Antibody mutations against a molybdopterin synthase sulfur carrier subunit

The target is the sulfur carrier subunit of molybdopterin synthase from Nitrososphaerota, possibly one domain of it, and the binder is an antibody Fv. Every structure and outcome here is a computed prediction, with no affinity measurement behind it.

Target sequence: MNQIKFFGNICNHNDKNNFSVDLANLSINQMLEILNTEYNVEQSILDKNNILIAINNVEISVLNNHDTIINSGDEISIISISHGG

Starting antibody: VH: QVQLQQSRAELARPGASVKMSCKASGYTFTDYIWQWVKQRPGQALEWIGYIDPSNGKAKNNQKFKDKATLTADKSSSTAYMQLSSLTSDDSAVYYCARTFYLALYWGQGTTLTVSS VL: DIVLTQSPAILSVTPGDSVSLSCRASQSVKFFLHWYQQRSHESPRLLITYASKQASGIPSRFSGNGSGTDFTLNINSVETEDFGMYFCQQSYRRQTTFGGGTKLEIK

Predicted structure:
């Protein structure tokens, strides 16, 4: 299982900013598509220019960016980049 | 494994209608979309449609638009499918399934036999 | 209207053989492709979700790969309990479409 943590007023379809989902062996790109389609997180919110993504507190730019593969037990943080406010 | 309880086998005459049920237990009924699937003996699975109990909206495969009516009752956590104007082609096992990460988790099936 | 075509329709094998089952989509379903096993007189059982992700409790001899239009289910060293029907299912754009199935039978 993987833990998803949203920061900056991002929520899933049940208004939760912290939840579990099994993403093992999926890429960050695939995760973003699942969050949009399964969890109703708007595509605009998940745009690469609007968020930072970290796995176990390591930003994916240090890994393999959006092609980074998620492992079982990984904690994924998705942080909204503020647009002022 | 079977996590959904479907209604018992049905025997019907041509031209009749039947209503099948799929009862969910131990979880939030409205968090899932409930799908119905037909399988004739020795044949492939055919998607009939789904019901979203959170808003009561259904979507049917065009093939089943005039055949199947999908509803849900939140208070009993039960999805229903009514089949109308039965013919021998409607003799099949009917499965309900819930969506989990867009994959399906299946009930045990309800066998319908339409006998002339 | 996305059509899934499975091949072969029937695959006759001896226990211990390794096999590959094909599912081809008429248009891209990206990774939204799932595999099910159905033994005689049973409901379908989820094996693989999102093309390659093994479902919980499924033996490691089952694996999936592919993306877009071409997908494969692999069974390494078929066991006697593996005989039955195998279906692919797509969920792209919140539609549900099934393939015609592959029957895996003992030779």
């Amino acid at each position: 299982m993987n833990q998803i943590k949203f920061f900056g007023n991002i929520c899933n379809h049940n208004d939760k900013n912290n939840f579990s989902v099994d993403l093992a062996n999926l890429s960050i790109n695939q995760m973003l598509e699942i969050l949009n389609t399964e969890y109703n997180v708007e595509q605009s919110i998940l745009d690469k220019n609007n968020i930072l993504i970290a796995i176990n507190n390591v930003e994916i730019s240090v890994l393999n960016n959006h092609d980074t593969i998620i492992n079982s037990g990984d904690e994924i943080s998705i942080i909204s980049i503020s647009h002022g406010g | 494994q079977v996590q959904l309880q479907q209604s018992r086998a049905e025997l019907a005459r041509p031209g009749a209608s039947v209503k099948m049920s799929c009862k969910a237990s131990g979880y939030t009924f409205t968090d899932y979309i409930w799908q119905w699937v037909k399988q004739r003996p020795g044949q492939a699975l055919e998607w009939i449609g789904y019901i979203d109990p959170s808003n009561g909206k259904a979507k049917n495969n065009q093939k089943f638009k005039d055949k199947a009516t999908l509803t849900a009752d939140k208070s009993s956590s039960t999805a229903y499918m009514q089949l109308s104007s039965l013919t021998s082609d409607d003799s099949a096992v009917y499965y309900c399934a819930r969506t989990f990460y867009l994959a399906l988790y299946w009930g045990q099936g309800t066998t319908l036999t339409v006998s002339s | 209207d996305i059509v899934l075509t499975q091949s072969p329709a029937i695959l006759s094998v001896t226990p211990g053989d390794s096999v590959s089952l094909s599912c081809r989509a008429s248009q891209s379903v990206k990774f939204f492709l799932h595999w099910y096993q159905q033994r005689s007189h049973e409901s379908p059982r989820l094996l693989i979700t999102y093309a390659s992700k093994q479902a919980s409790g499924i033996p490691s001899r089952f694996s999936g790969n592919g993306s877009g239009t071409d997908f494969t289910l692999n069974i390494n060293s078929v066991e006697t309990e593996d005989f039955g029907m195998y279906f692919c299912q797509q969920s792209y754009r919140r539609q549900t479409t099934f393939g015609g199935g592959t029957k895996l039978e003992i030779k």

Numbering runs sequentially along each chain, and antibody residues are marked heavy or light. The site combines the target's helical residues Gln30, Glu33, Ile34, Thr37, Glu38 and Tyr39 with neighbouring loops that include Asp22, Ala24 and Leu26. Each round mutates the current lead, initially the starting antibody, and is compared with it.

Round 1. What does light K53R do? In CDR-L2, light Lys53 forms a salt bridge with target Asp22, rests against Asp22 and Leu26, and hydrogen-bonds to the Ala24 backbone. Result: The mutant is a better predicted binder and becomes the current lead. Arginine keeps these contacts and adds a hydrogen bond to the Asp22 backbone, probably because its guanidinium offers more donors. The pose also shifts: light Tyr50 settles against target Glu38, while heavy Leu102 leaves Glu38 and light Arg94 loses its bond to the Thr37 backbone.

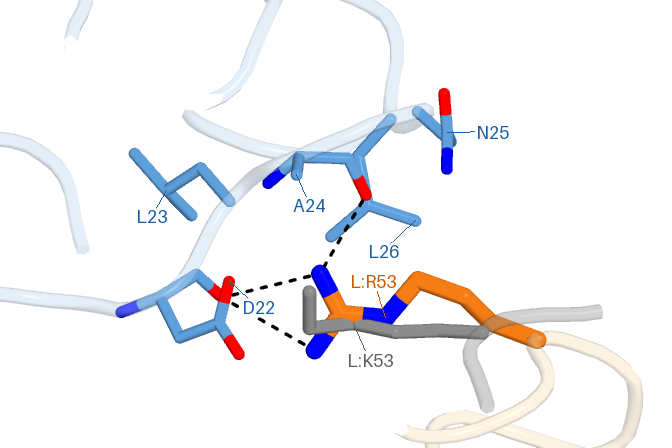
Light K53R beside target Asp22, Ala24 and Leu26, with the old side chain gray, the new one orange and target residues blue. Only one of the repeated predictions is pictured each time, with dashes for its possible hydrogen bonds; only those that persist from model to model count as bonds in the text.

Round 2. How does light Y92K fare? Light Tyr92, in CDR-L3, lies against target Thr37. Result: Predicted affinity is lower. Lysine only grazes Thr37, and light Tyr50 no longer packs against Glu38. In this setting, a flexible chain seems to cover the helix less well than a ring.

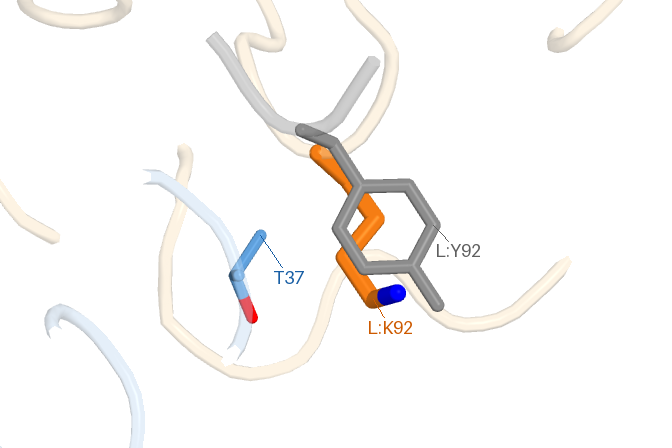
Light Y92K beside target Thr37.

Round 3. What follows from light Y50F? Light Tyr50, in CDR-L2, sits against target Leu26, Ile34 and Glu38 and hydrogen-bonds to Glu38. Result: A large predicted loss, with no reliable binding pose. Only the hydroxyl is removed, which suggests that this position needs a donor for the Glu38 carboxylate as well as a ring.

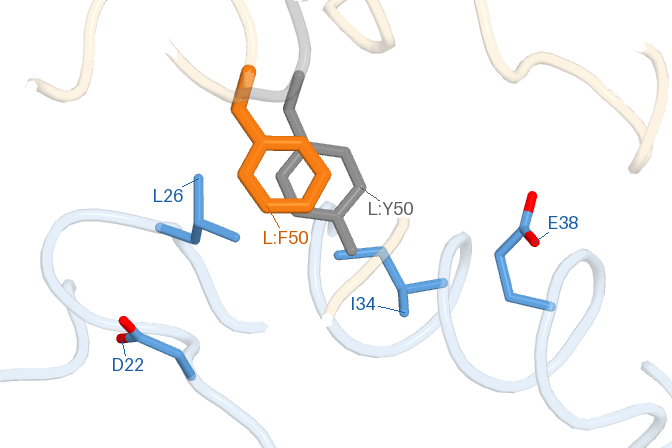
Light Y50F with target Asp22, Leu26, Ile34 and Glu38.

Round 4. What happens with heavy N55E and light F32A together? Heavy Asn55 has no lasting target contact, whereas light Phe32, in CDR-L1, covers target Glu33, Ile34, Thr37 and Glu38. Result: The pair scores far below the current lead and cannot be placed confidently. Loss of the ring is the likelier cause, though this round cannot separate the mutations.

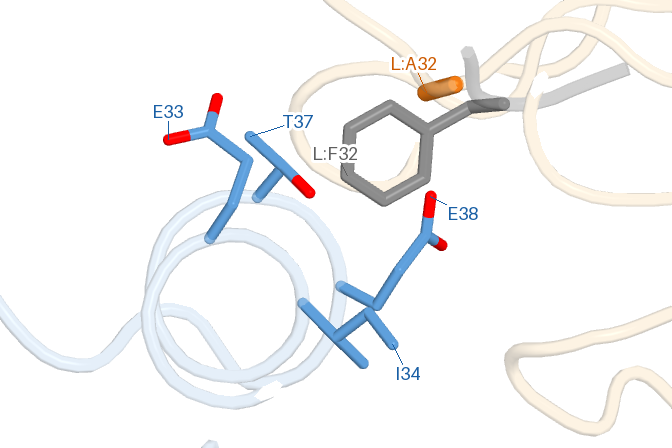
Light F32A with target Glu33, Ile34, Thr37 and Glu38.

Round 5. What comes of combining heavy D31Q, heavy S54W and light S91H? Heavy Asp31 brushes target Lys16, heavy Ser54 makes no consistent contact, and light Ser91 hydrogen-bonds to target Glu38. Result: This is a far poorer predicted binder, with no dependable pose. Histidine may crowd Glu38 where serine fits, but the heavy mutations could also be responsible.

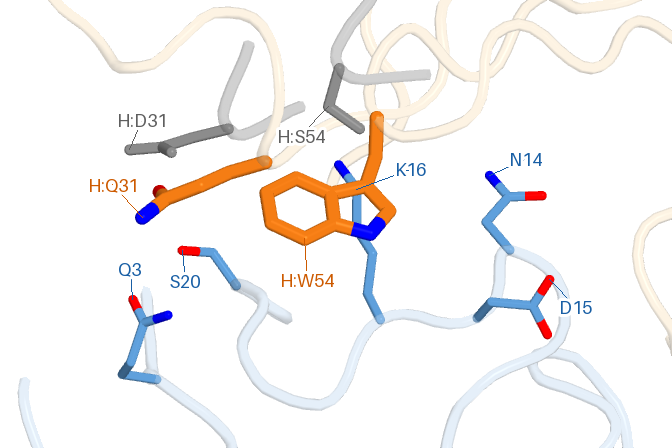
Heavy S54W and D31Q, laid onto the earlier design's pose, near target Asn14, Asp15 and Lys16.

Round 6. How do heavy S54E, heavy F100R and light Y92K act together? Heavy Ser54 has no settled contact, heavy Phe100 in CDR-H3 rests on target His13 and Tyr39, and light Tyr92 meets target Thr37. Result: Predicted affinity is much lower. Heavy Glu54 finds no partner, heavy Arg100 skims Glu38 and Tyr39, and light Lys92 skims Thr37. Heavy Leu102 regains Glu38, but light Tyr50 stops packing there and light Arg53 loses its Ala24 backbone bond. The loss may reflect several small disruptions adding up.

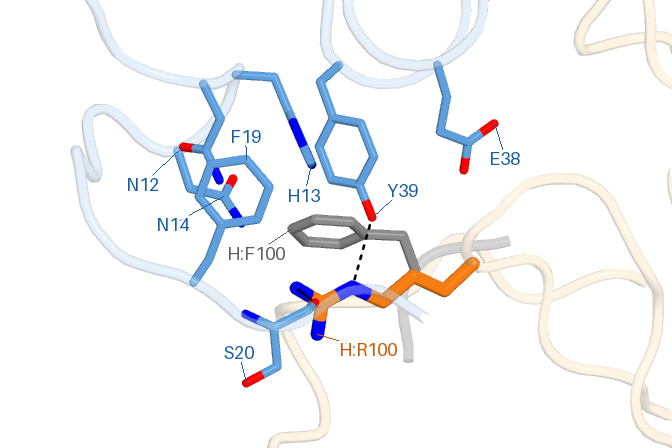
Heavy F100R near target His13, Glu38 and Tyr39.

Round 7. What is the effect of light Q95P? Light Gln95, in CDR-L3, makes no steady contact with the target. Result: The mutation is predicted to be tolerated, with little change, and is not kept. Proline also stays clear of the target, and the loop apparently accepts its rigidity.

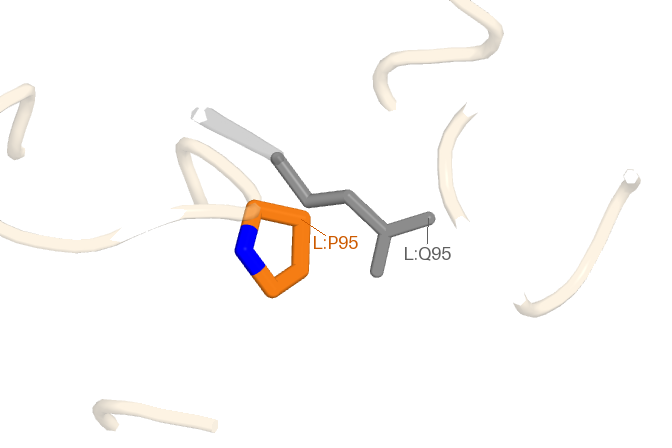
Light Q95P, with no target residue close enough to be drawn.

Round 8. What does light F32A do alone? Light Phe32 spans target Glu33, Ile34, Thr37 and Glu38. Result: It is predicted to be severely damaging, again leaving no trustworthy pose. This mutation is enough to account for round 4, presumably because a methyl group cannot replace the ring's broad contact with the helix.

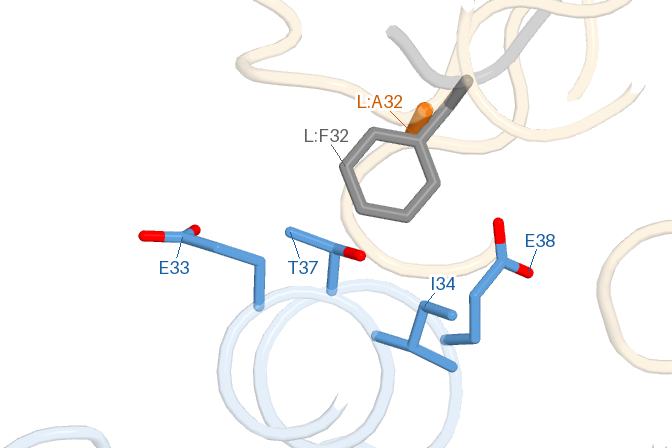
Light F32A beside target Glu33, Ile34, Thr37 and Glu38.

Round 9. How does the pairing of heavy N55D and light S91L turn out? Heavy Asn55 has no regular partner, and light Ser91 hydrogen-bonds to target Glu38. Result: Another large predicted loss, with the pose unresolved. Leucine is bulkier and has no side-chain donor for the carboxylate. With round 5, this suggests a preference for serine, although light Ser91 is never changed alone.

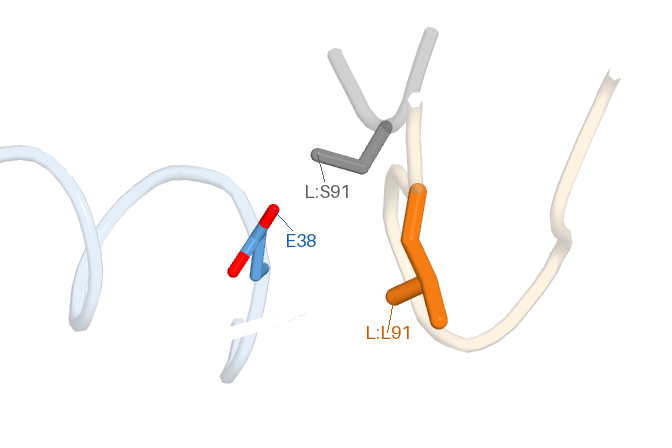
Light S91L, laid onto the earlier design's pose, beside target Glu38.

Round 10. What do heavy Y32W and heavy L104M do? Neither heavy Tyr32 in CDR-H1 nor heavy Leu104 in CDR-H3 consistently touches the target. Result: The variant scores below the current lead. The replacements make no steady contact either, so the interface does not explain the decline.

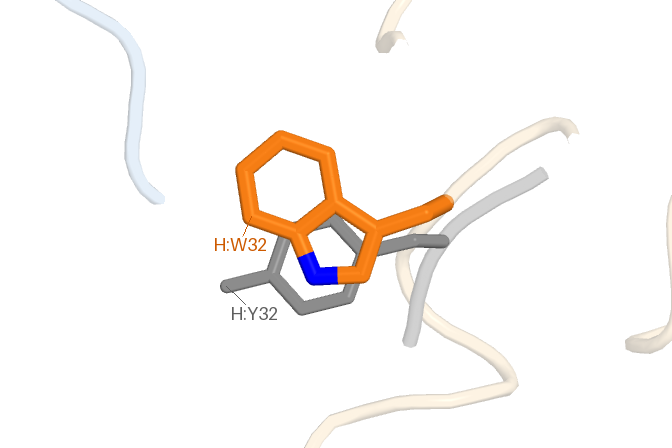
Heavy Y32W, with the old binder laid onto the new pose and no target residue close enough to be drawn.

Round 11. What happens when heavy Y101P, heavy L102Y and light Y92K are combined? Heavy Tyr101 leans on target Glu38, heavy Leu102 has no stable contact, and light Tyr92 lies on target Thr37. Result: A predicted gain, and all three mutations enter the current lead. Heavy Pro101 still meets Glu38, while heavy Tyr102 only brushes Asp22 and light Lys92 only brushes Thr37. Because light Y92K alone is a predicted loss, the heavy pair may supply the benefit, perhaps by stiffening CDR-H3, but neither is isolated.

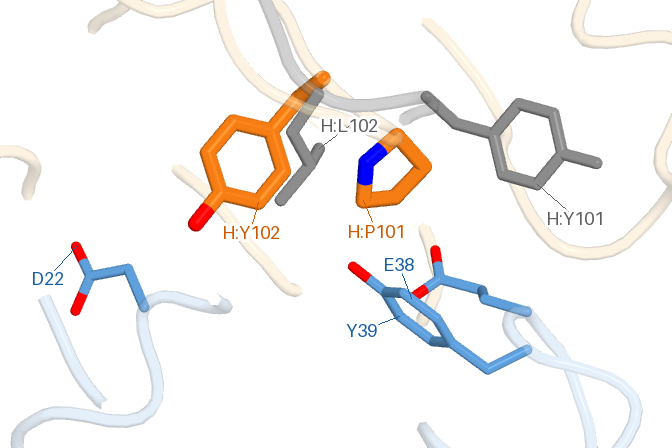
Heavy Y101P and L102Y near target Asp22, Glu38 and Tyr39.

Round 12. How do heavy D52N and light Y50W fare? Heavy Asp52, in CDR-H2, forms a salt bridge with target Lys16, and light Tyr50 touches target Leu26 and Ile34 while bonding to Glu38. Result: The pair is a poorer predicted binder. Tryptophan preserves the tyrosine's contacts, hydrogen bond included, and reaches Leu23. Heavy Asn52 trades the salt bridge for packing and a hydrogen bond with Asn14. Heavy Thr30 and Asp31 gain backbone bonds to Asn14, and heavy Ile33 meets His13. These additions may not repay the lost charge pair, or the larger ring may fit less well.

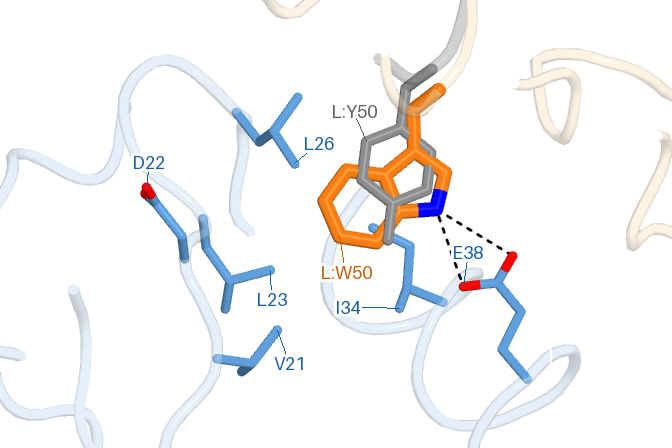
Light Y50W with target Leu23, Leu26, Ile34 and Glu38.

Round 13. What follows from light R53Y? Light Arg53 pairs with the charge of target Asp22, bonds to the Asp22 and Ala24 backbones, and lies against Asp22 and Leu26. Result: Predicted affinity falls sharply, and no convincing pose emerges. Tyrosine lacks the positive charge and branched donors that appear to anchor this loop.

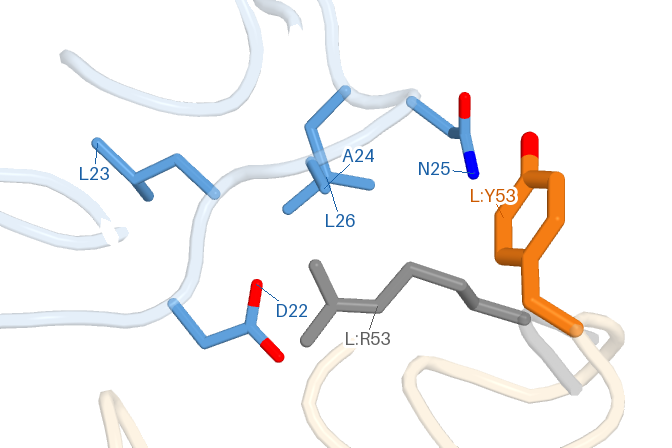
Light R53Y, laid onto the earlier design's pose, near target Asp22, Ala24 and Leu26.

Round 14. What comes of heavy T99G with light T96Y? Neither threonine, in CDR-H3 and CDR-L3 respectively, holds a contact with the target. Result: The pair is predicted to be advantageous and joins the current lead. Neither new residue engages the target steadily, so contacts do not explain the gain. A change in loop shape or in packing between the chains is possible.

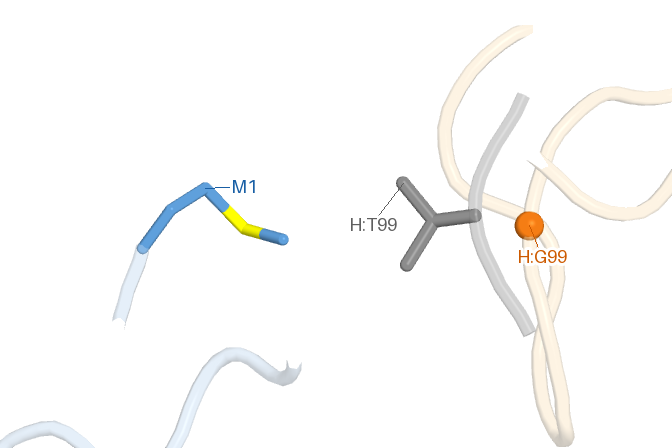
Heavy T99G with target Met1.

Round 15. How does light R53Y behave in this background? Light Arg53 still has its salt bridge to target Asp22, its bonds to the Asp22 and Ala24 backbones, and its packing against Asp22 and Leu26. Result: It scores below the current lead, though less drastically than in round 13. Tyrosine rests on Asn25 and Leu26 without the polar links, suggesting that packing alone is insufficient here.

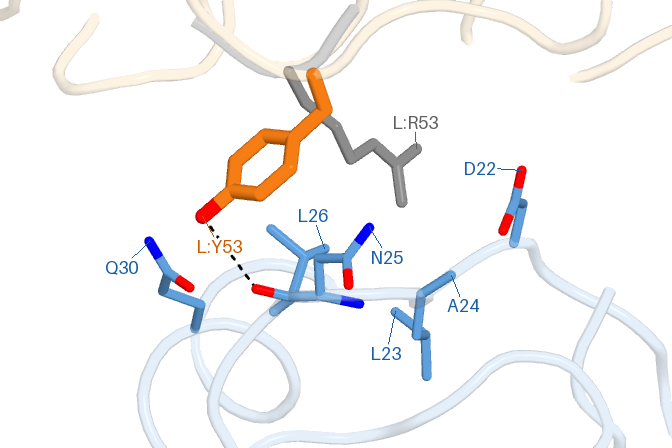
Light R53Y near target Asp22, Ala24, Asn25 and Leu26.

Round 16. What does heavy F100R do by itself? Heavy Phe100 now nestles against target His13, Glu38 and Tyr39. Result: Predicted affinity is about unchanged, and the current lead stays. Arginine hydrogen-bonds to the Glu38 backbone, while the salt bridge from heavy Asp52 to Lys16 and the bond from light Ser91 to Glu38 disappear. Gains and losses may roughly cancel.

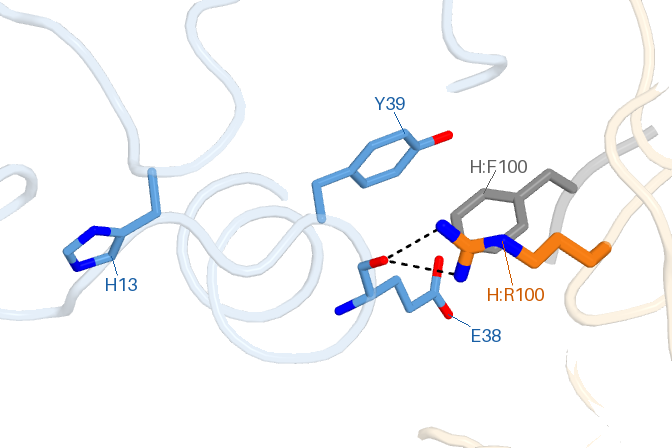
Heavy F100R with target His13, Glu38 and Tyr39.

Round 17. What is the effect of light F32L? Light Phe32 lies across target Glu33, Ile34, Thr37 and Glu38. Result: The mutant is a poorer predicted binder. Leucine retains only Thr37, although light Lys30 gains packing against Glu33. As with alanine, a smaller side chain seems unable to cover enough of the helix.

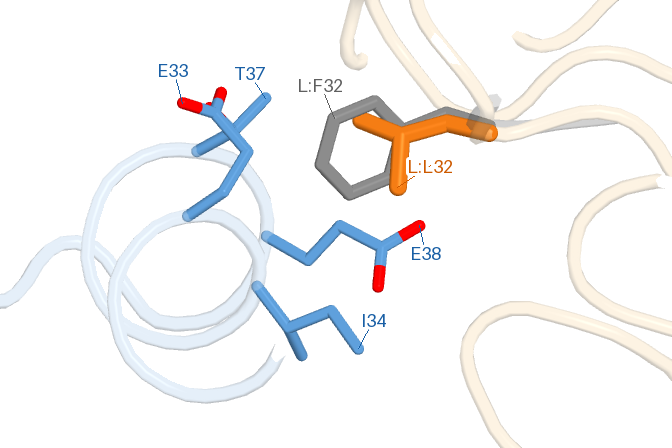
Light F32L with target Glu33, Ile34, Thr37 and Glu38.

Round 18. What happens with light R94E? Light Arg94, in CDR-L3, makes only glancing contact with target Asn40. Result: The charge reversal is predicted to be tolerated, scoring about level with the current lead, and is not kept. Glutamate has no steady partner, consistent with a peripheral position.

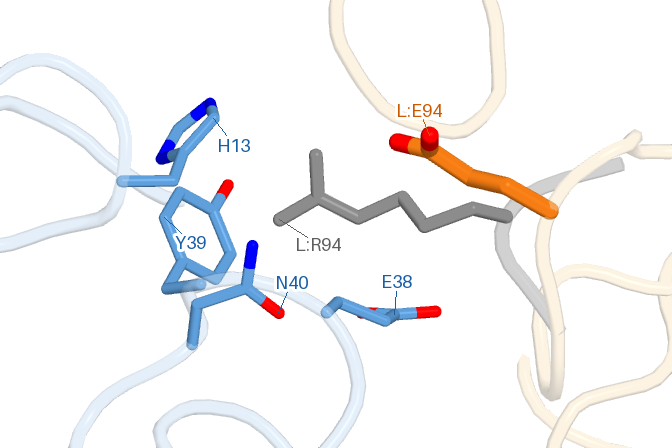
Light R94E near target His13, Glu38, Tyr39 and Asn40.

The best design is the lead from round 14, carrying heavy T99G, Y101P and L102Y with light K53R, Y92K and T96Y. It is a far better predicted binder than the starting antibody, and its interface is modelled with confidence.

Final sequence: VH: QVQLQQSRAELARPGASVKMSCKASGYTFTDYIWQWVKQRPGQALEWIGYIDPSNGKAKNNQKFKDKATLTADKSSSTAYMQLSSLTSDDSAVYYCARGFPYALYWGQGTTLTVSS VL: DIVLTQSPAILSVTPGDSVSLSCRASQSVKFFLHWYQQRSHESPRLLITYASRQASGIPSRFSGNGSGTDFTLNINSVETEDFGMYFCQQSKRRQYTFGGGTKLEIK

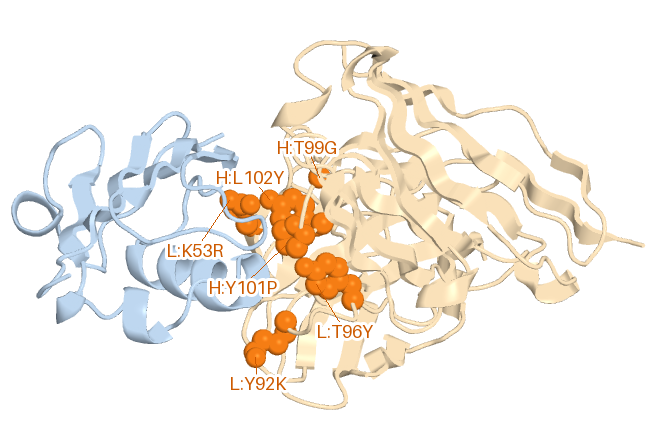
The final complex, with the target pale blue, the binder pale orange and side chains that differ from the start shown as orange spheres.

What does this target want from a binder? The predictions favor aromatic cover on its helix and well-placed donors for its acidic residues. The clearest preferences are light Phe32 across target Glu33, Ile34, Thr37 and Glu38; light Tyr50 against Leu26 and Ile34, bonding to Glu38; and light Arg53 holding Asp22 and the nearby backbone. Small, polar light Ser91 also appears to suit Glu38, on less direct evidence.

Around this core, light Lys30 pairs with target Glu33, light Phe31 adds helix packing, and heavy Phe100 and Pro101 meet Glu38, with arginine tolerated at heavy 100 in the final background. Heavy Asp52, Ser54 and Lys57 provide polar and charged partners for the target loop from Asn14 to Lys16. None of these CDR-H2 residues is tested alone, and light Lys30 and Phe31 are never varied.

The predictions argue against shrinking light Phe32, removing the light Tyr50 hydroxyl, replacing light Arg53 with tyrosine and, more tentatively, enlarging light Ser91. Light positions 94 and 95 look more permissive, but other loop residues without direct target contact can still shift predicted affinity in either direction.